The target is a histidine kinase from Actinomycetes.

Target sequence: MEPAPGLERLAELVDRFAGGDVEITLRREGEPDGVSPVVGLAVYRIVQEALTNVVKHSGARHAAVSVVRRDGRLTVEVVDDGPSATPPASGGFGPAGMRERAAAAGGRIDYGPLPGGGYRVRAELPARGDNGGERP

Starting minibinder: QSKALKALEGYKIKGVIIKPTKKDSYTIRFSAKSEDGNKMEVIFFLSGKPKLAEELKKLAEIKDEEEFNKEAKKVLEKYYSQ

Co-folded model of the target and the binder:
């Protein structure tokens, strides 16, 4: 049985979504050391959910995944270039699961269509997954 | 314009690693560094693009760092600018 995935498995995850009609890039900035298992799992699941939506629902041709570590924070973003004019039919926002995963890691998430087209999922998490140790 | 290409502005590309993953598929990892010493990786996932894969393999043979950075950016602009 494999251990729970984290940041070290992101390239493998993205690779599983690549190779269809959507071109995907992954950008990583900053040192990956010291990211807690809770945060690493949250990032993995958020990216997984966001890319599922890109591949299955967005109509996008391109998607960009970024993970940027700076000043004790980890910013995770998935942006696609799909049509932004299609209204949601059944609830109007991304899955509640992404919100719960970000909250469990002590972070927050924001998602929605972009003004010029496309869709953005963006989470900000503390890199160590605590509930106050790196906050001002 | 590709978000990845824009993110490389202000960075010097230092190397590329080409790893086969599945039949006719590759991960292409570029390592880059800014003047301030910040590190960035940009990873592309290729499937069924043999011409691009060939260009990247030729790119990986360039030993001069300045020439490598110039050629890497030209390849990325050719394939990812639109």
């Amino acid at each position: 049985m494999e251990p729970a995935p984290g940041l070290e498995r992101l390239a493998e995850l993205v690779d599983r979504f690549a190779g269809g009609d959507v071109e995907i890039t992954l950008r990583r900035e900053g040192e990956p050391d010291g990211v807690s298992p809770v945060v690493g799992l949250a990032v993995y699941r958020i990216v997984q959910e966001a890319l599922t939506n890109v591949v299955k629902h967005s109509g996008a041709r391109h998607a960009a995944v970024s993970v940027v570590r700076r000043d004790g924070r980890l910013t995770v973003e998935v942006v696609d270039d799909g049509p932004s004019a299609t209204p949601p039919a059944s609830g109007g926002f991304g899955p509640a699961g992404m919100r719960e995963r970000a909250a469990a890691a002590g972070g927050r998430i924001d998602y929605g269509p972009l003004p010029g087209g496309g869709y953005r999922v963006r989470a900000e998490l503390p890199a160590r997954g605590d509930n106050g140790g790196e906050r001002p | 314009q590709s978000k990845a290409l824009k993110a490389l502005e202000g960075y010097k590309i230092k190397g590329v690693i080409i790893k086969p993953t599945k039949k006719d598929s590759y991960t292409i990892r570029f390592s880059a560094k800014s003047e301030d010493g910040n590190k960035m990786e940009v990873i592309f996932f290729l499937s069924g693009k043999p011409k691009l894969a060939e260009e990247l393999k030729k790119l990986a043979e360039i030993k001069d760092e300045e020439e490598f950075n110039k050629e890497a950016k030209k390849v990325l602009e050719k394939y990812y600018s639109q």

All structures and binding outcomes described here come from computation, not from measurement.

The first mutant is F45Y. The binder's F45, on its third strand, rests against target residues A11, V14, D15, A18 and L26. Does this mutant hold onto the target as well as the starting design? No, it is predicted to hold on less well. Y45 reaches only the target's A18 and G19, which suggests that the added hydroxyl keeps the ring from settling into this largely nonpolar patch here. The starting design remains the current lead.

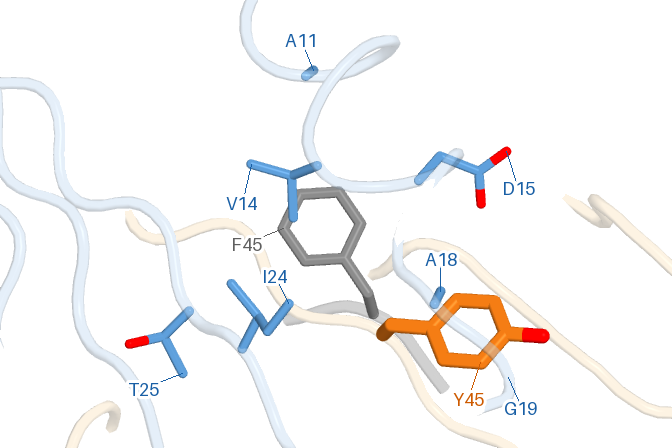
F45Y near target residues A11, V14, D15, A18 and G19, with the old side chain gray, the new one orange and the target's residues blue. Here and below, any dashes link polar atoms that lie close in one sampled model; the text follows the consensus of the predictions, so the two can differ.

K3L changes the binder's first helix, where K3 leans on the target's A64. Does it give the target a stronger partner than the current lead? Yes, a far stronger one is predicted. L3 lies across the target's H62, A63, A64, V79 and D80, probably because a branched, nonpolar side chain can cover this sheet surface without burying a charge. Elsewhere, the binder's Y11 and V42 pick up the target's R27, while the binder's A7 eases away from it. This mutant becomes the current lead.

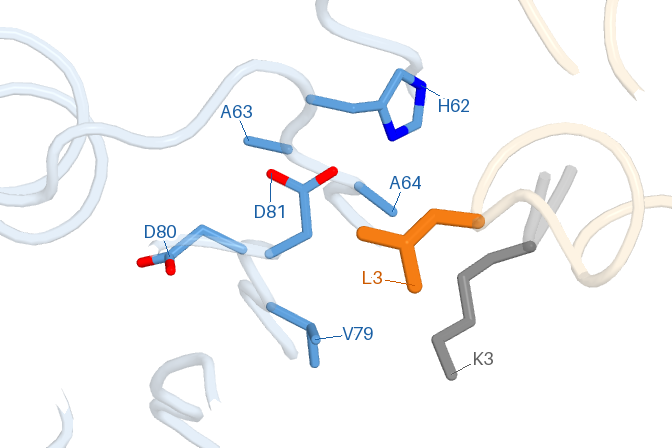
K3L with target residues H62, A63, A64, V79, D80 and D81.

The binder's S25, on its second strand, has no steady contact with the target. Does S25Y lose or gain affinity relative to the current lead? It suffers a large predicted loss. Y25 hydrogen-bonds to the target's D15 and touches G19, so the new contacts do not explain the result. An added hydrogen bond need not make a better design.

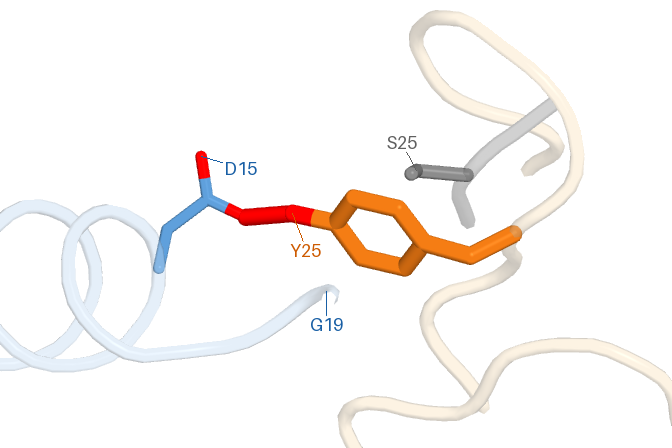
S25Y with target residues D15 and G19.

On the binder's third strand, L46 sits against the target's E23. Does the L46Y mutant hold on as well as the current lead? No, its modelled grip is much weaker. Y46 only grazes E23, and the binder's L3 loses the target's A64. The larger, stiffer ring may fit poorly where leucine lies.

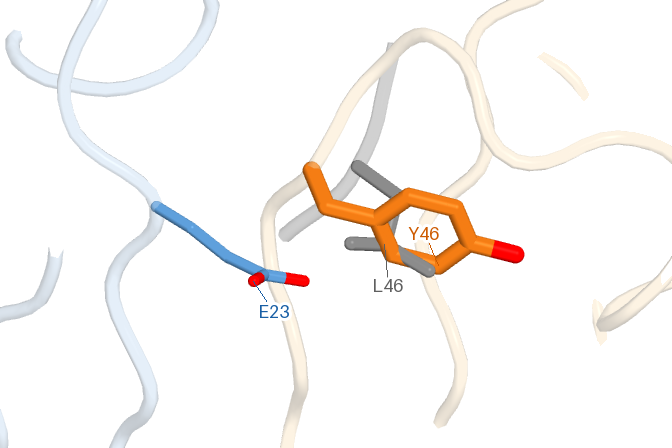
L46Y with target residue E23.

K49, in a binder loop, forms a salt bridge with the target's E23. Would K49Y give the target a stronger partner? No, a far weaker one, by the prediction. Y49 finds no lasting contact, and the likely cost is the loss of a positive charge facing the glutamate.

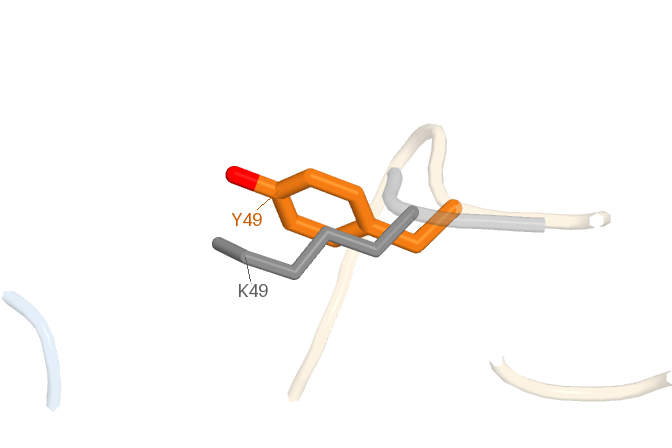
K49Y, with the old binder superimposed on the new pose and no target residue near enough to draw.

L3P replaces the binder leucine that covers the target's H62, A63, A64, V79 and D80. Is affinity lost or gained? The computed affinity falls sharply. P3 makes no steady contact, and the binder's Y11 loses its hydrogen bond to the target's R27. Proline lacks leucine's reach and may also disturb the start of the helix.

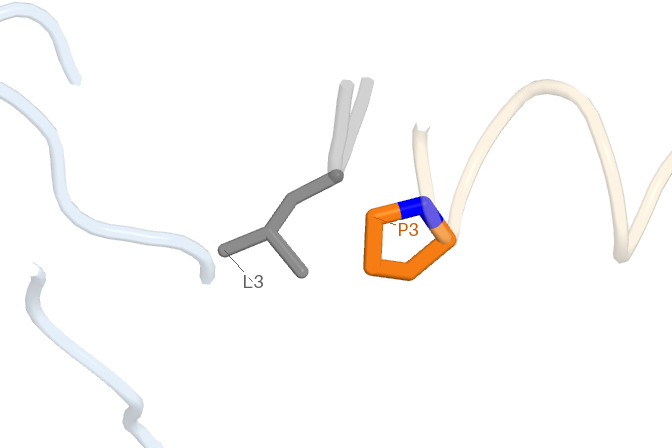
L3P, with the old binder overlaid on the new pose and no target residue within drawing range.

The binder's Y80, on its third helix, lies against the target's E23 and hydrogen-bonds to it. Does Y80R still hold the target as well? No, it is expected to hold far less well. Although arginine could pair with a glutamate, R80 leaves E23 and just brushes the target's H62. The binder's L3 also loses the target's V79 and D80, so the tyrosine ring may help position more than its own hydroxyl.

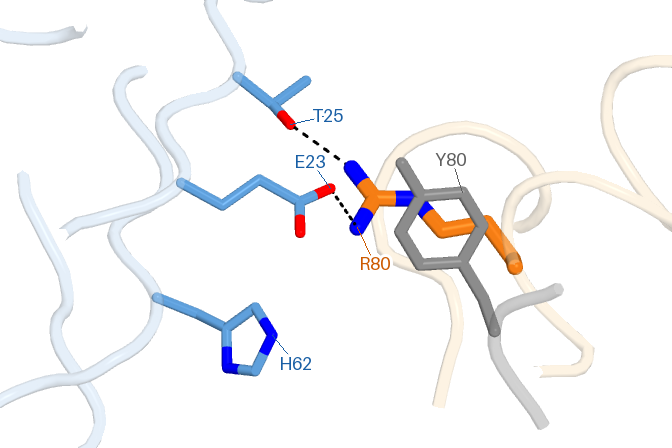
Y80R with target residues E23, T25 and H62.

K49H is another mutation of the binder lysine that pairs with the target's E23. Does it make a stronger partner than the current lead? No, the predicted partner is weaker. H49 touches E23 and hydrogen-bonds to it, but the salt bridge is gone. Histidine is mostly uncharged at neutral pH, and keeping a polar link may be why it suffers less than tyrosine while still falling short of lysine.

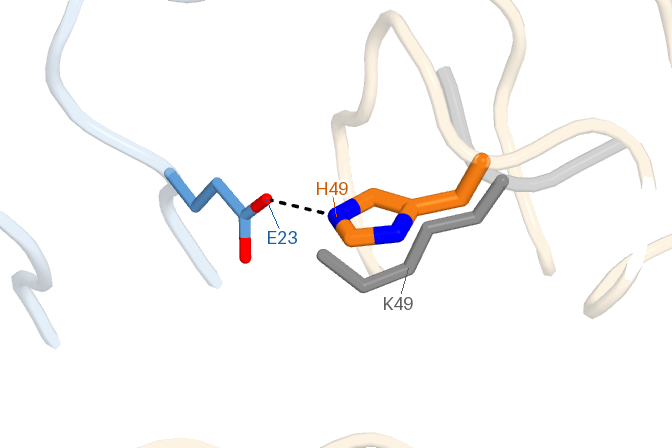
K49H with target residue E23.

In the binder's first helix, A7 makes only glancing contact with the target's R27. Does A7Q lose or gain affinity? It gains predicted affinity. Q7 hydrogen-bonds to the target's T25 and the backbone of V65, and rests against R27 and A64. Glutamine seems long enough to span a gap that alanine leaves open, with an amide suited to the polar groups beyond. The binder's L3 trades the target's A64 for D81. This mutant, carrying K3L + A7Q, becomes the current lead.

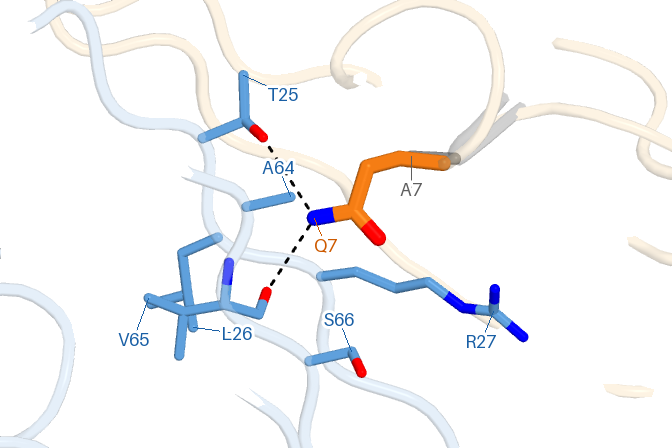
A7Q with target residues T25, L26, R27, A64, V65 and S66.

The binder's F44, on the third strand, presses against the target's T25. Does the F44T mutant keep as good a hold as the current lead? No, the predicted hold is much poorer. T44 merely skims the target's E23, I24 and T25, and the binder's L3 comes away from the target's V79, D80 and D81. Threonine suits a strand, but it is probably too small to fill the ring's space.

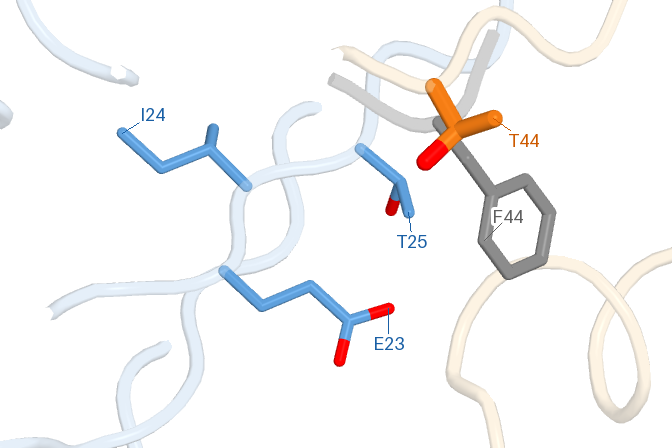
F44T with target residues E23, I24 and T25.

L46Y now returns with Q7 in place, and the binder's L46 still lies against the target's E23. Does the target get a stronger partner this time? No, a weaker one is again predicted, though by a smaller margin. Y46 has no stable contact, and the binder's Y80 loses E23 as well. In both backgrounds, tyrosine appears to unsettle the fit around this glutamate.

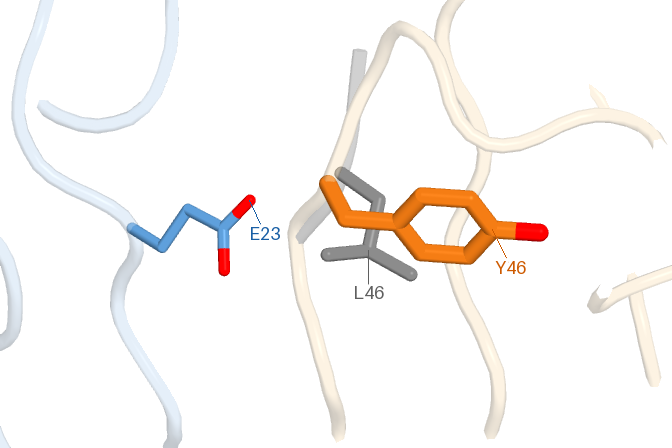
L46Y in the Q7 background, with target residue E23.

T21, on the binder's first strand, lightly touches the target's D15. Does T21I lose or gain affinity against the current lead? It loses a great deal of modelled affinity. The binder adopts a different pose, with I21 faintly touching the target's E23 and T25. The contacts do not reveal why exchanging a hydroxyl for a nonpolar group moves it.

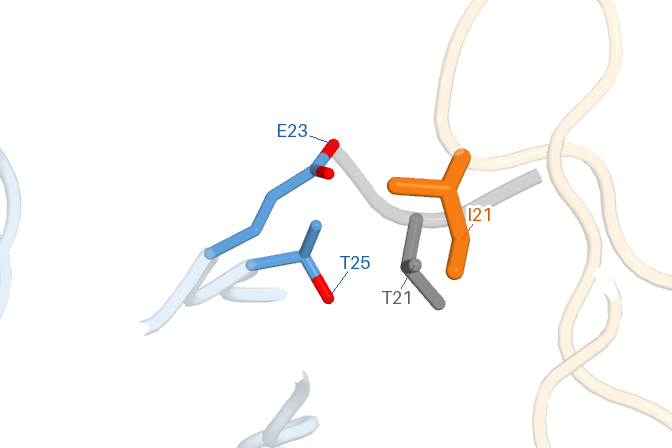
T21I with target residues E23 and T25, the old binder superimposed on the new pose.

F45Y is also tried on the current lead, where the binder's F45 meets the target's A11, V14, D15 and A18 and makes a backbone hydrogen bond with I24. Does it hold on as well as before? Yes, about as well in the prediction. Y45 stays against V14, D15 and A18, keeps the I24 bond, and hydrogen-bonds to the backbone of A11. Unlike in the starting design, the ring stays seated and its hydroxyl has a partner, which may explain why it is tolerated here. With no clear gain, F45 stays.

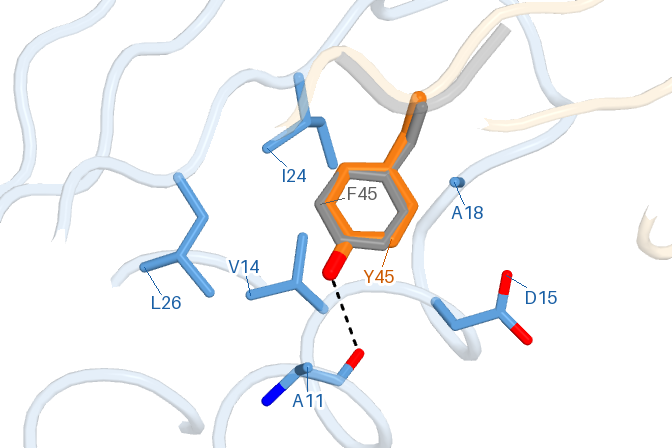
F45Y with target residues A11, V14, D15, A18, I24 and L26.

Y80D replaces the binder tyrosine that leans on and hydrogen-bonds to the target's E23. Does this offer the target a stronger partner? No, the computed pairing is far weaker. D80 in the binder makes no steady contact, and the binder's L3 loses the target's V79, D80 and D81. Aspartate could repel E23, but arginine also fares badly here, so the missing tyrosine is the likelier common cause.

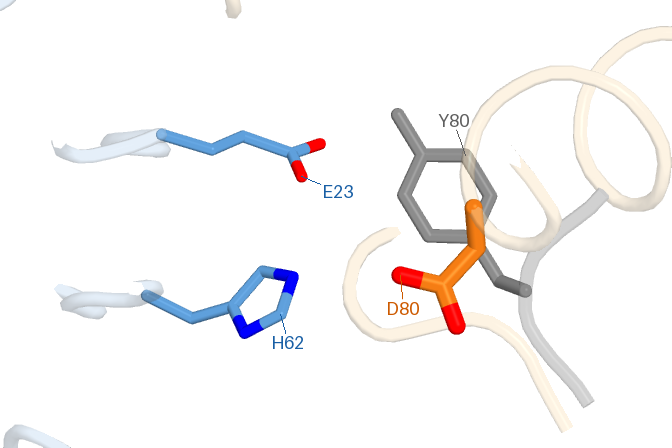
Y80D with target residues E23 and H62.

L3K restores the binder's original lysine where L3 now contacts the target's H62, V79, D80 and D81. Does affinity fall or rise? It is predicted to fall steeply. Despite the nearby aspartates, K3 only brushes D81. The binder's Q7 also loses the target's A64 and V65, suggesting that leucine anchors the helix so the glutamine can reach them.

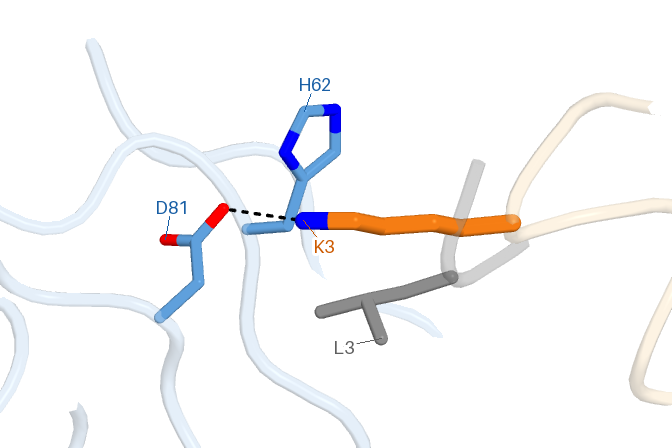
L3K with target residues H62 and D81, the old binder overlaid on the new pose.

K22, on the binder's first strand, hydrogen-bonds to the backbone of the target's D15. Does the K22R mutant hold on as well as the current lead? Yes, its expected hold is about the same. R22 forms a salt bridge with D15 instead, apparently exchanging one polar link for another of similar worth. The mutation is not carried forward.

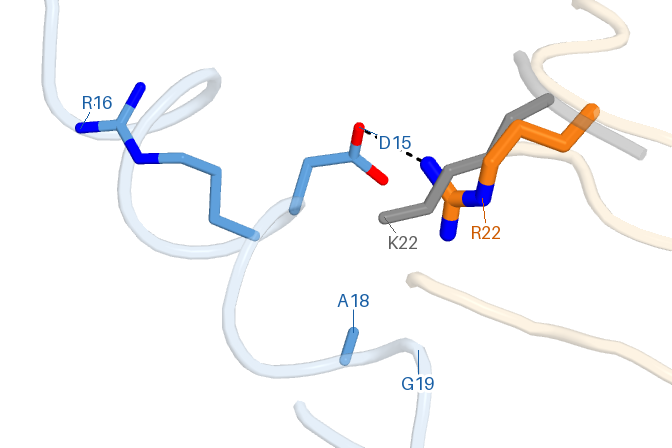
K22R with target residues D15, R16, A18 and G19.

F44L puts a smaller nonpolar residue where the binder's F44 meets the target's T25. Is the result a stronger partner? No, it is modelled as a much weaker one. L44 keeps contact with T25, yet the binder's L3 loses the target's V79, D80 and D81, just as with threonine. Being nonpolar seems insufficient, and the ring's size and shape may support the seating of the first helix.

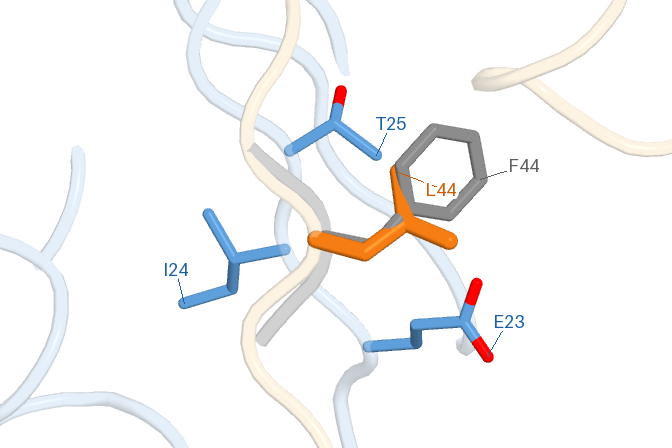
F44L with target residues E23, I24 and T25.

The binder's N38, on the third strand, scarcely reaches the target's E29. Does N38Q lose or gain affinity? Neither, as far as the prediction can tell. The longer Q38 does settle against E29, but this contact at the rim of the interface seems to add little. N38 stays.

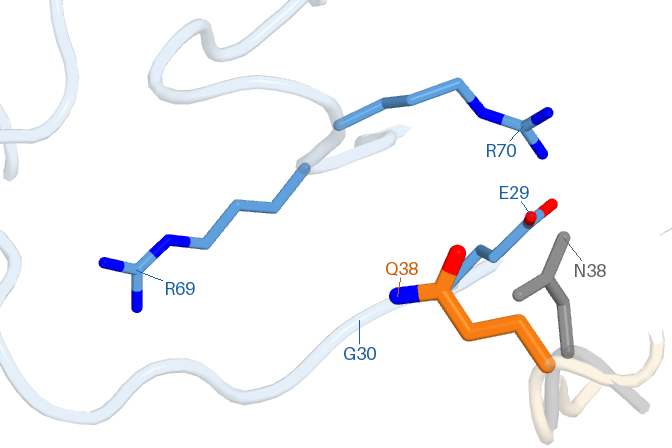
N38Q with target residues E29, G30, R69 and R70.

On the binder's second strand, R29 sits close to the like charge of the target's R28. Does R29K hold onto the target as well as the current lead? Yes, about equally well by computation. K29 is also positive and remains near R28, so any repulsion presumably persists. The current lead is unchanged.

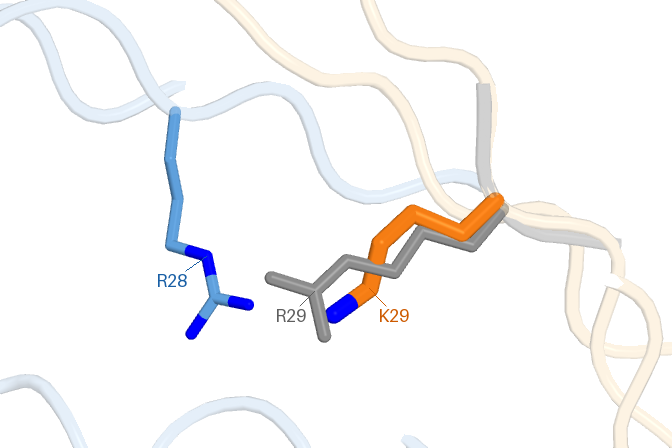
R29K with target residue R28.

The best design overall is K3L + A7Q, with a confidently modelled interface and far better predicted binding than the starting design.

Final sequence: QSLALKQLEGYKIKGVIIKPTKKDSYTIRFSAKSEDGNKMEVIFFLSGKPKLAEELKKLAEIKDEEEFNKEAKKVLEKYYSQ

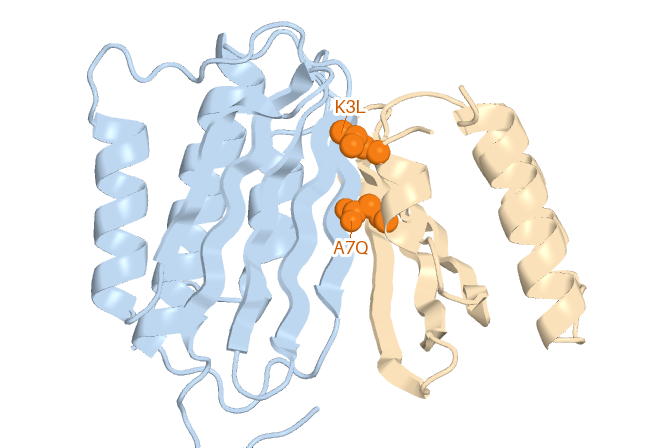
The whole final complex, with the target pale blue, the binder pale orange and the side chains that differ from the start as orange spheres.

For this target, the predictions favor a binder strand that pairs with the target's I24, L26 and R28 through the backbones of binder residues F45, I43 and E41, with E41 also forming a salt bridge to R28. Along that strand they favor phenylalanine at 44 over the target's T25, an aromatic ring at 45 against its helix, and leucine at 46. On the binder's first helix, they favor nonpolar leucine at 3 on the target's H62 and V79 patch, and glutamine at 7 reaching the target's T25 and the V65 backbone. The target's E23 is best served by the binder's positive K49 and the ring and hydroxyl of Y80.

The predictions disfavor lysine or proline at binder position 3, smaller side chains at 44, either charge at 80, uncharged rings at 49, tyrosine at 25 or 46, and isoleucine at 21. Conservative changes at 22, 29 and 38 make little predicted difference, while tyrosine at 45 at best matches phenylalanine.